Side-chain changes in a helical minibinder against a peptidyl-prolyl cis-trans isomerase

This site on a peptidyl-prolyl cis-trans isomerase poses a problem of mixed chemistry. Charged and aromatic side chains lie beside loops rich in proline and glycine, and a binder must cover the nonpolar surface without depriving polar groups of hydrogen-bonding partners. All structures and outcomes described here came from computational prediction, not from measurement.

Target sequence: MFRGSWLVNSTAIIHTSVGDITVELFTEKMPITAGNFIRLAEEGFYNGLHFHRVIKDFMIQFGCPHSKDPSHPAAGTGQSPHGRIQDEHPEDAQFSNEPGTLSMANTGQPNSGGCQFFINTVHNHYLDWFSPGPSKHPVFGKVIDGMDVVSSIGNCATAPGDRPLEPIQVTSIEVEVAE

Starting binder, 74 residues: EEEEEEEESEEEKALRIVKNFRIQLPIIFKAFIQRLEYLIKKGKSPEEIEKFIEDFKDFLADFFEEFAKKLEKQ

Modelled complex:
Amino acid sequence: MFRGSWLVNSTAIIHTSVGDITVELFTEKMPITAGNFIRLAEEGFYNGLHFHRVIKDFMIQFGCPHSKDPSHPAAGTGQSPHGRIQDEHPEDAQFSNEPGTLSMANTGQPNSGGCQFFINTVHNHYLDWFSPGPSKHPVFGKVIDGMDVVSSIGNCATAPGDRPLEPIQVTSIEVEVAE
Amino acid sequence: EEEEEEEESEEEKALRIVKNFRIQLPIIFKAFIQRLEYLIKKGKSPEEIEKFIEDFKDFLADFFEEFAKKLEKQ
């Protein structure tokens, strides 16, 4: 039985128009959510998309396919080509929505995560799936380098609807899958 | 009585905490309404809906308590 190599977390470099963000992906404890991100990244699904919702002192949100056009009026409503994933709530891996963590976006319904995720810029503990609140957002990774880039994006000027005034593009995501 | 830089800094920190709370409350209530609409559409029992509302009330109580504690630390 082979288990050892995929018990090590994967990493990714998110290449943005304002700098690189290097993340650890919790593939060991969050294989559904982190695996979904890796699948989409390796397929080039995220290439050329823009951060479409930025709220200072909260989070930066990415992953909507409509955001390939940064002025698309329906950015934020796009869906994954692979459908929805189940909510991954492992009792032995209760990762809080701390600054720098990557967390799964959803529509407010159970099991509605797809392609969108956000990076927390402050501690948003009320979003934790193990908290009693109505928001349940599983954390599947964290920034290990480039937090200054994340902060820069999080402080950008925005238009109504929280859209960055100057488009911020992810040109590609480079994944290094653990053995 | 002295005017000190620390009192202005403490006031600025407190206002920042209030600003964050202003950002957080709409997010929390939107999630609550979305989840409540989902439960209704799925035909959940009155007992299940009542429990969800009561759990949210308990969550809000804790959330406001935490907010108050953050303001005290300033």

On the binder's first helix, Lys19 paired with target Asp57, while Ile23, Gln24, Ile27 and Ile28 covered target Phe58 and Tyr126. Ala31 and Phe32 met the target loop around Pro134, and Gln34, Arg35 and Tyr38 met target Gly108 to Pro110. From the second helix, Phe56 and Phe59 also reached the Pro134 loop, and Glu66 hydrogen-bonded to target His125. Each trial mutated the best binder so far, called the baseline, and was compared with it.

Trial 1 changed Phe59 to Leu, and the modelled interface deteriorated sharply. The ring had rested on target Pro132, Gly133 and Pro134, whereas the mutant could not be placed reliably. Aromatic faces suit proline rings and exposed backbone, and leucine probably covered this loop less well.

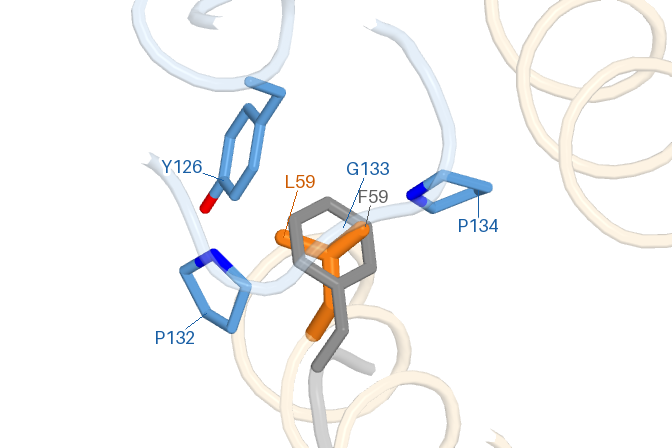
Phe59 to Leu beside target Tyr126 and Pro132 to Pro134, with the old side chain gray, the new one orange and target residues blue. Only one of the repeated predictions is pictured each time, with dashes for its possible hydrogen bonds; a bond that most other predictions lack is treated as absent in the text.

In trial 2, Lys19 to Arg was predicted to stabilize the complex and entered the baseline. Both residues formed a salt bridge with target Asp57, so the contacts alone did not explain the gain. Arginine's broader charged group may offer the carboxylate better geometry.

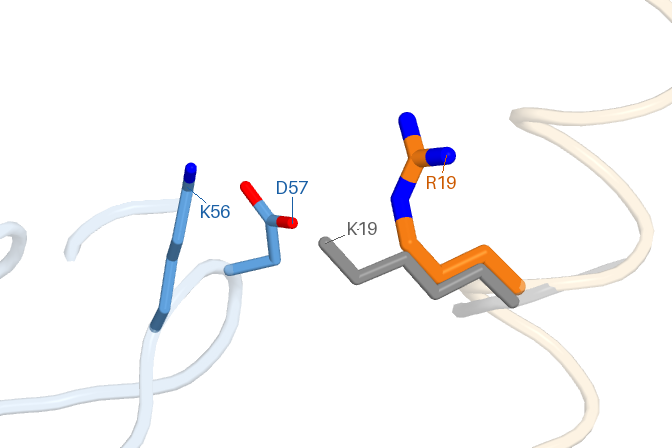
Lys19 to Arg beside target Lys56 and Asp57.

Trial 3 combined Asn20 to Leu, Arg35 to Glu, Tyr38 to Phe and Phe52 to Leu, with a large predicted destabilization. Previously, Asn20 had grazed target Asp57, Arg35 and Tyr38 had lain against target Pro110, and Phe52 against target Pro134. No dependable binding mode emerged, and the charge reversal could not be separated from the other changes.

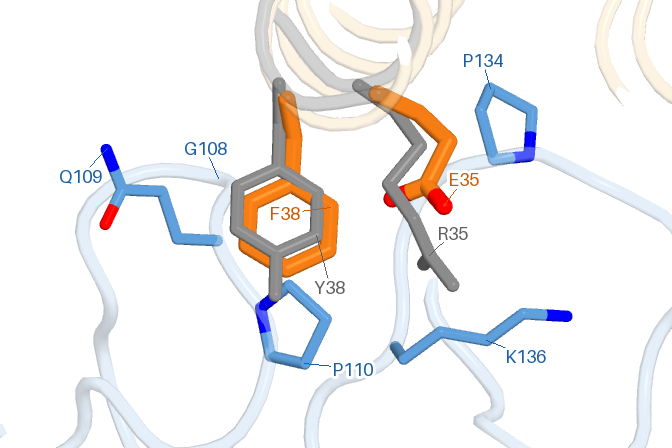
Arg35 to Glu and Tyr38 to Phe, overlaid on the earlier pose near target Gln109 and Pro110.

With Tyr38 to Lys in trial 4, the modelled interface deteriorated greatly. Tyrosine had covered target Gln109 and Pro110, and without it the binder's position was uncertain. A flexible, charged chain was probably a poor replacement for a flat ring against proline.

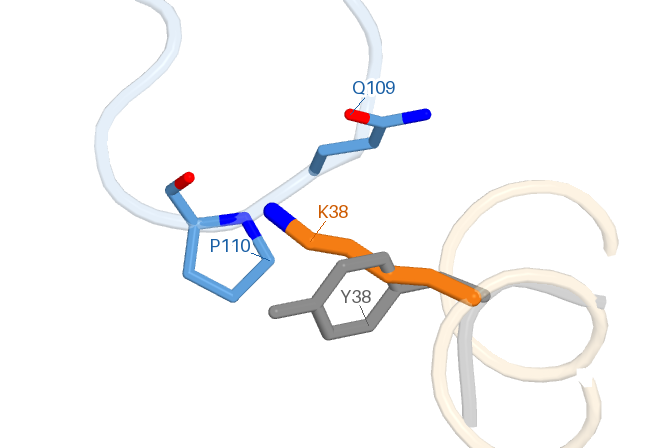
Tyr38 to Lys, overlaid on the earlier pose beside target Gln109 and Pro110.

Trial 5 paired Gln34 to Tyr with Phe56 to His and was predicted to destabilize the complex. The original residues had contacted target Gly108 and Pro134, respectively, but the mutant lacked a reliable placement. Added bulk at the first site or added polarity at the second could have been responsible.

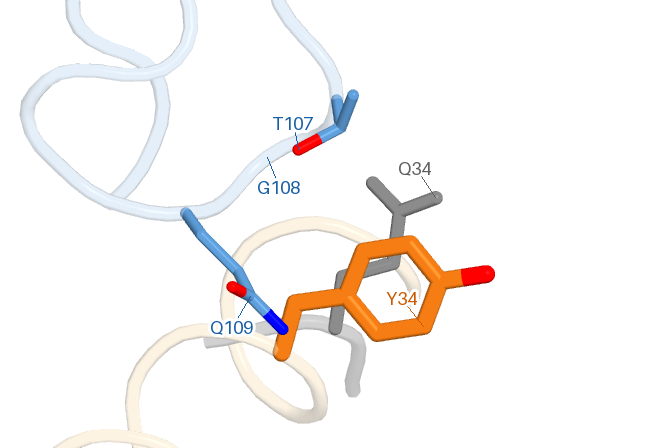
Gln34 to Tyr beside target Thr107, Gly108 and Gln109.

After Ile28 to Tyr and Phe56 to Tyr in trial 6, the modelled interface deteriorated. Ile28 had leaned on target Tyr126 and Phe56 on target Pro134. The new contacts were unresolved, although a larger side chain bearing a hydroxyl may have fitted poorly at either position.

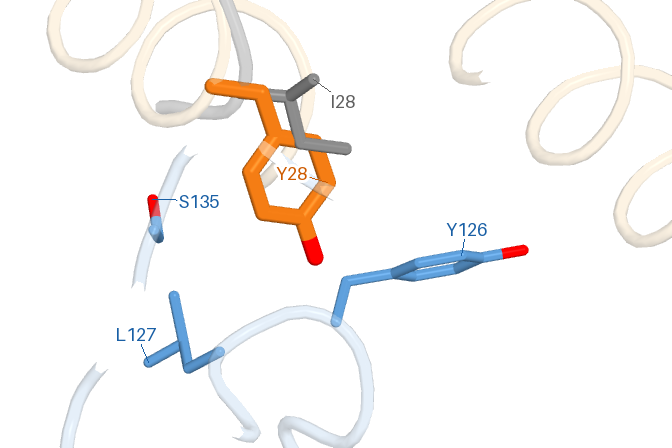
Ile28 to Tyr beside target Tyr126, Leu127 and Ser135.

Trial 7 introduced Ile23 to Val, Ile27 to Val, Ala31 to Asn and Phe32 to Tyr, which together were predicted to destabilize the complex. The isoleucines had touched target Phe58, and the other pair target Pro134. Shorter or more polar side chains might have loosened that packing, but no trustworthy arrangement was obtained to show this.

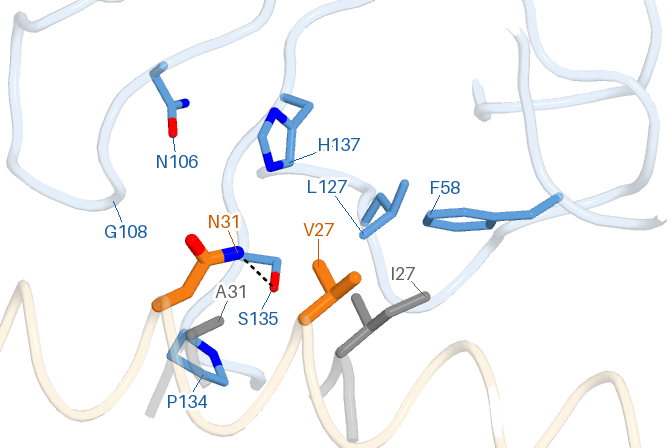
Ala31 to Asn and Ile27 to Val near target Phe58, Pro134, Ser135 and His137.

Trial 8 comprised Arg19 to Lys, Gln24 to Leu, Arg35 to Trp and Phe59 to Ala, and the modelled interface deteriorated severely. The binder found no well-defined position. Undoing the arginine at target Asp57 and removing the ring from the target's Pro134 loop were plausible causes, given trials 1 and 2, though neither was isolated here.

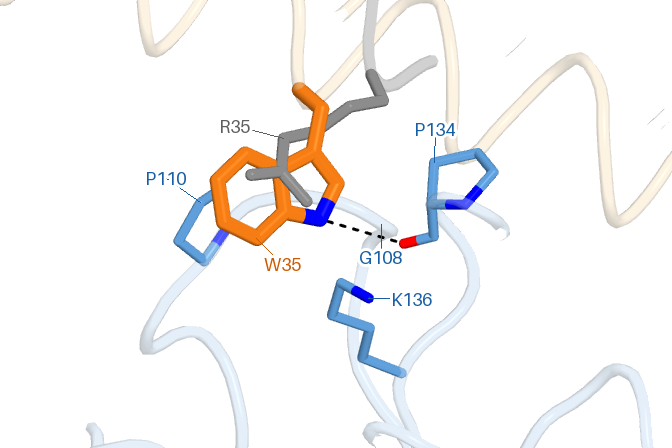
Arg35 to Trp near target Gly108, Pro110, Pro134 and Lys136.

Gln24 to Ile, in trial 9, left the modelled interface about as favorable as before and was not retained. Isoleucine kept the contact with target Tyr126 and added target Phe58. Elsewhere, Ile28 reached target Pro134 and Glu66 hydrogen-bonded to target Tyr126. Additional contacts thus did not guarantee a predicted gain.

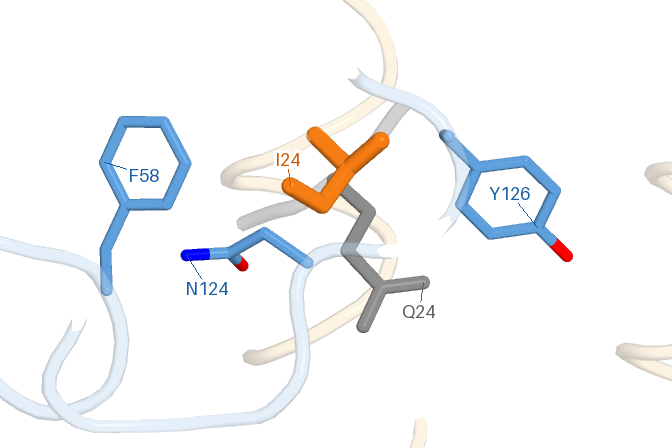
Gln24 to Ile beside target Phe58, Asn124 and Tyr126.

In trial 10, Arg35 to Gln was predicted to destabilize the complex. Arginine had lain along target Pro110, whereas glutamine only brushed target Gly108 and Pro110. The shorter chain apparently gave up packing without supplying anything in return.

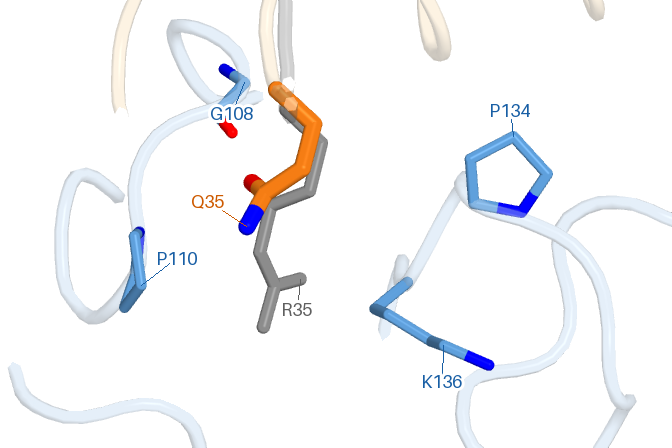
Arg35 to Gln near target Gly108 and Pro110.

Trial 11 joined Arg35 to Trp with Phe59 to Asn, and the modelled interface deteriorated markedly. Arg35 had contacted target Pro110, and Phe59 target Tyr126 and the Pro134 loop. The mutant's contacts could not be assigned. The result was consistent with a need for the ring at binder position 59, although tryptophan may also have contributed.

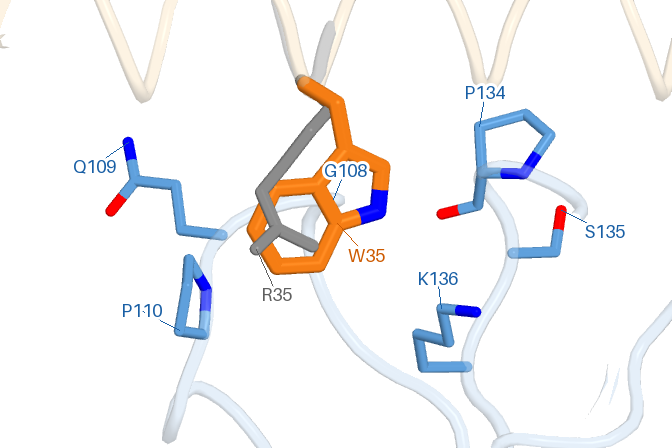
Arg35 to Trp, overlaid on the earlier pose near target Gly108, Pro110 and Pro134.

With Asn20 to Arg and Ile28 to Val in trial 12, the modelled interface improved, and both mutations were kept. Asparagine had scarcely reached target Asp57, but arginine lay against it and formed a salt bridge. Valine preserved the contact with target Tyr126. The new charge pair was a likely explanation, but neither mutation was tested alone.

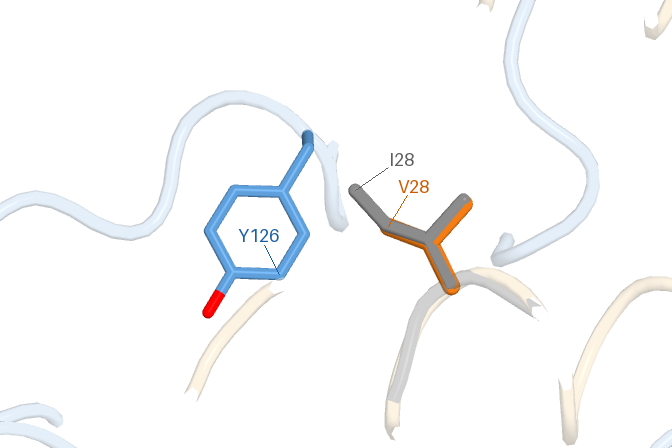
Ile28 to Val beside target Tyr126.

Trial 13 combined Gln24 to Met, Pro26 to Lys, Gln34 to Asn and Phe52 to Tyr; the set was predicted to stabilize the complex and became the baseline. Where Gln24 had met only target Tyr126, flexible methionine also reached target Phe58, Asn124 and Leu127. Asn34 exchanged packing at target Gly108 for a hydrogen bond to the backbone of target Thr107. Binder position 26 made no persistent contact before or after, although removing proline may have favored the helix, and position 52 stayed marginal to target Pro134. Val28 switched from target Tyr126 to Pro134, while Glu66 gained packing and a hydrogen bond with target Tyr126. No single mutation could be credited.

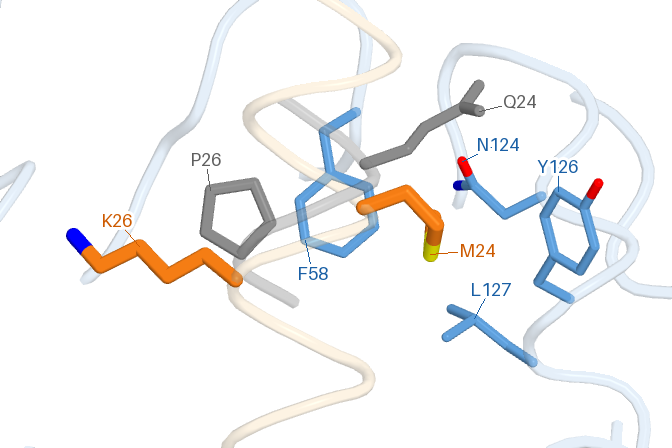
Gln24 to Met and Pro26 to Lys, with target Phe58, Asn124, Tyr126 and Leu127.

In trial 14, Arg19 to Gln, Arg20 to Ala, Phe32 to Ile and Arg35 to Thr were predicted to destabilize the complex strongly. They removed both positive charges beside target Asp57, a ring on target Pro134 and a long chain on target Pro110. Any of these losses might have mattered, and the binder could no longer be located with confidence.

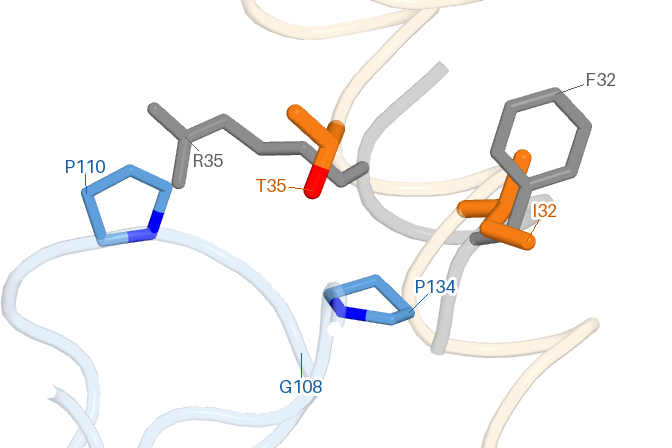
Arg35 to Thr and Phe32 to Ile near target Gly108, Pro110 and Pro134.

Trial 15 changed Ala31 to Glu and Arg35 to Ala, improving the modelled interface, and both were carried forward. Ala31 had rested on target Pro134 and Ser135. Glutamate instead lay against target Gly108 and Ser135 and hydrogen-bonded to target Ser135 and His137, both suitable donors for a carboxylate. Ala35 lost the contact with target Pro110 and only skimmed target Gly108 and Gln109. Since shortening Arg35 alone had been unfavorable in trial 10, the new hydrogen bonds may have outweighed that loss, or the mutations may have acted together.

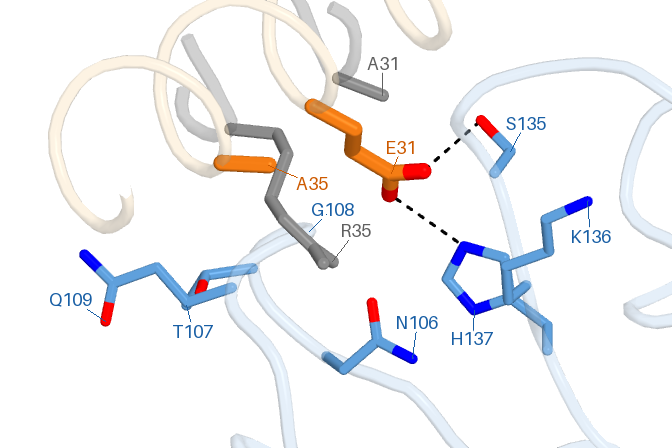
Ala31 to Glu and Arg35 to Ala near target Gly108, Gln109, Ser135 and His137.

After Ile27 to Met, Glu31 to Asp, Phe59 to Leu and Glu66 to Asp in trial 16, the modelled interface deteriorated sharply. Met27 still met target Phe58, and Asp31 kept the hydrogen bond to target Ser135 but not His137. Leu59 hardly reached the target's Pro134 loop, and Asp66 lost target His125 and Tyr126. The binder shifted, separating Met24 from target Asn124 and Leu127, and Phe63 from target Tyr126. These chemically conservative changes suggested that reach and shape mattered alongside charge.

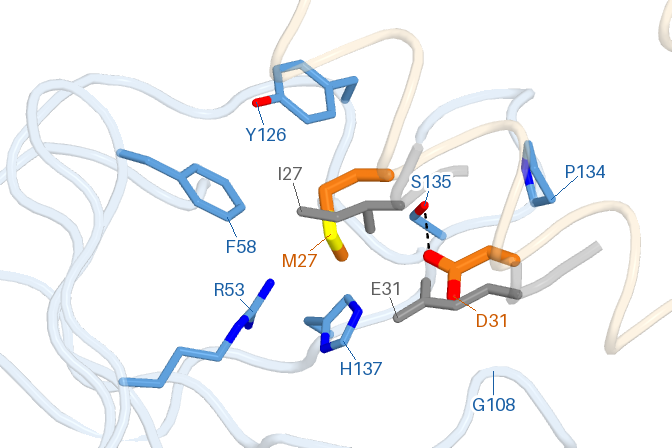
Glu31 to Asp and Ile27 to Met near target Phe58, Pro134, Ser135 and His137.

Phe56 to Leu, in trial 17, was predicted to destabilize the complex. Both side chains touched target Pro134, so no lost contact explained the result. An aromatic face may fit the proline ring better than a branched chain does.

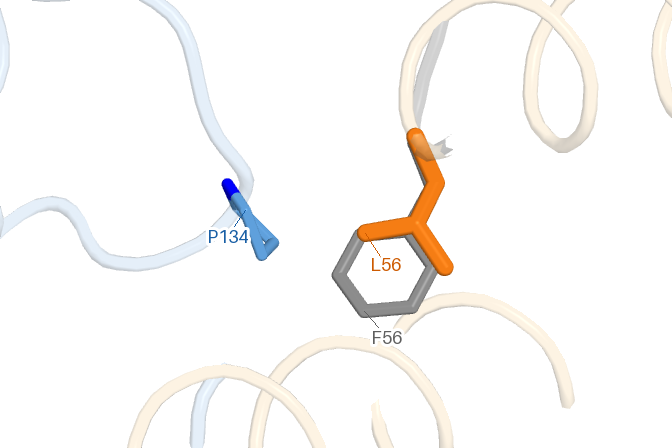
Phe56 to Leu beside target Pro134.

Trial 18 paired Tyr38 to Ala with Phe56 to Met, and the modelled interface deteriorated greatly. Alanine retained target Gln109 but lost Pro110, while methionine kept target Pro134 and added Gly133. Each mutation took a ring away from a proline, as in trials 4 and 17, so both may have contributed.

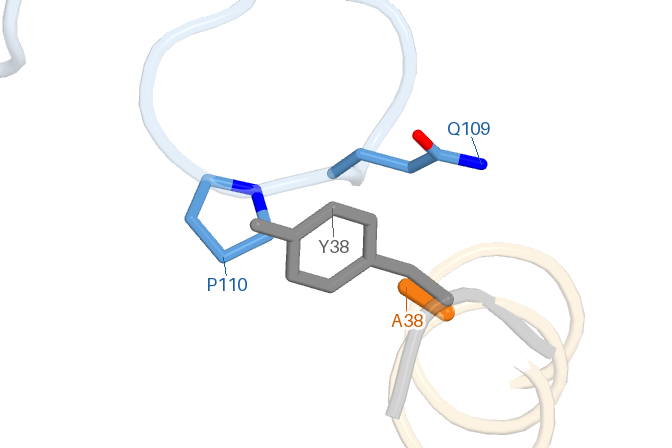
Tyr38 to Ala beside target Gln109 and Pro110.

The best design was the baseline established in trial 15, whose confidently modelled interface was greatly improved over the start. It carried Lys19 to Arg, Asn20 to Arg, Gln24 to Met, Pro26 to Lys, Ile28 to Val, Ala31 to Glu, Gln34 to Asn, Arg35 to Ala and Phe52 to Tyr.

Final sequence: EEEEEEEESEEEKALRIVRRFRIMLKIVFKEFINALEYLIKKGKSPEEIEKYIEDFKDFLADFFEEFAKKLEKQ

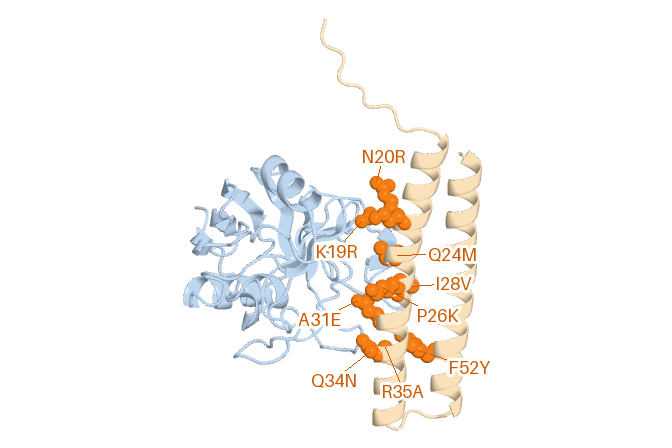
The final complex, with the target pale blue, the binder pale orange and side chains that differ from the start as orange spheres.

Overall, the predictions favored aromatic rings against the target's prolines: binder Phe56 and Phe59 on the Pro134 loop, and Tyr38 on Pro110. Single mutations supported these choices, as they did Arg19 beside target Asp57. With evidence only from combined mutations, the predictions also favored Arg20 at that aspartate, nonpolar Ile23, Met24 and Ile27 around target Phe58, and Val28 and Phe32 on target Pro134. The same qualification applied to the hydrogen-bonding residues, with Glu31 reaching target Ser135 and His137, Asn34 the backbone of target Thr107, and Glu66 target His125 and Tyr126. The predictions argued against non-aromatic residues at binder positions 38, 56 and 59, against shortening Arg35 without a compensating contact and, less certainly, against shortening the interface glutamates or removing positive charge near target Asp57.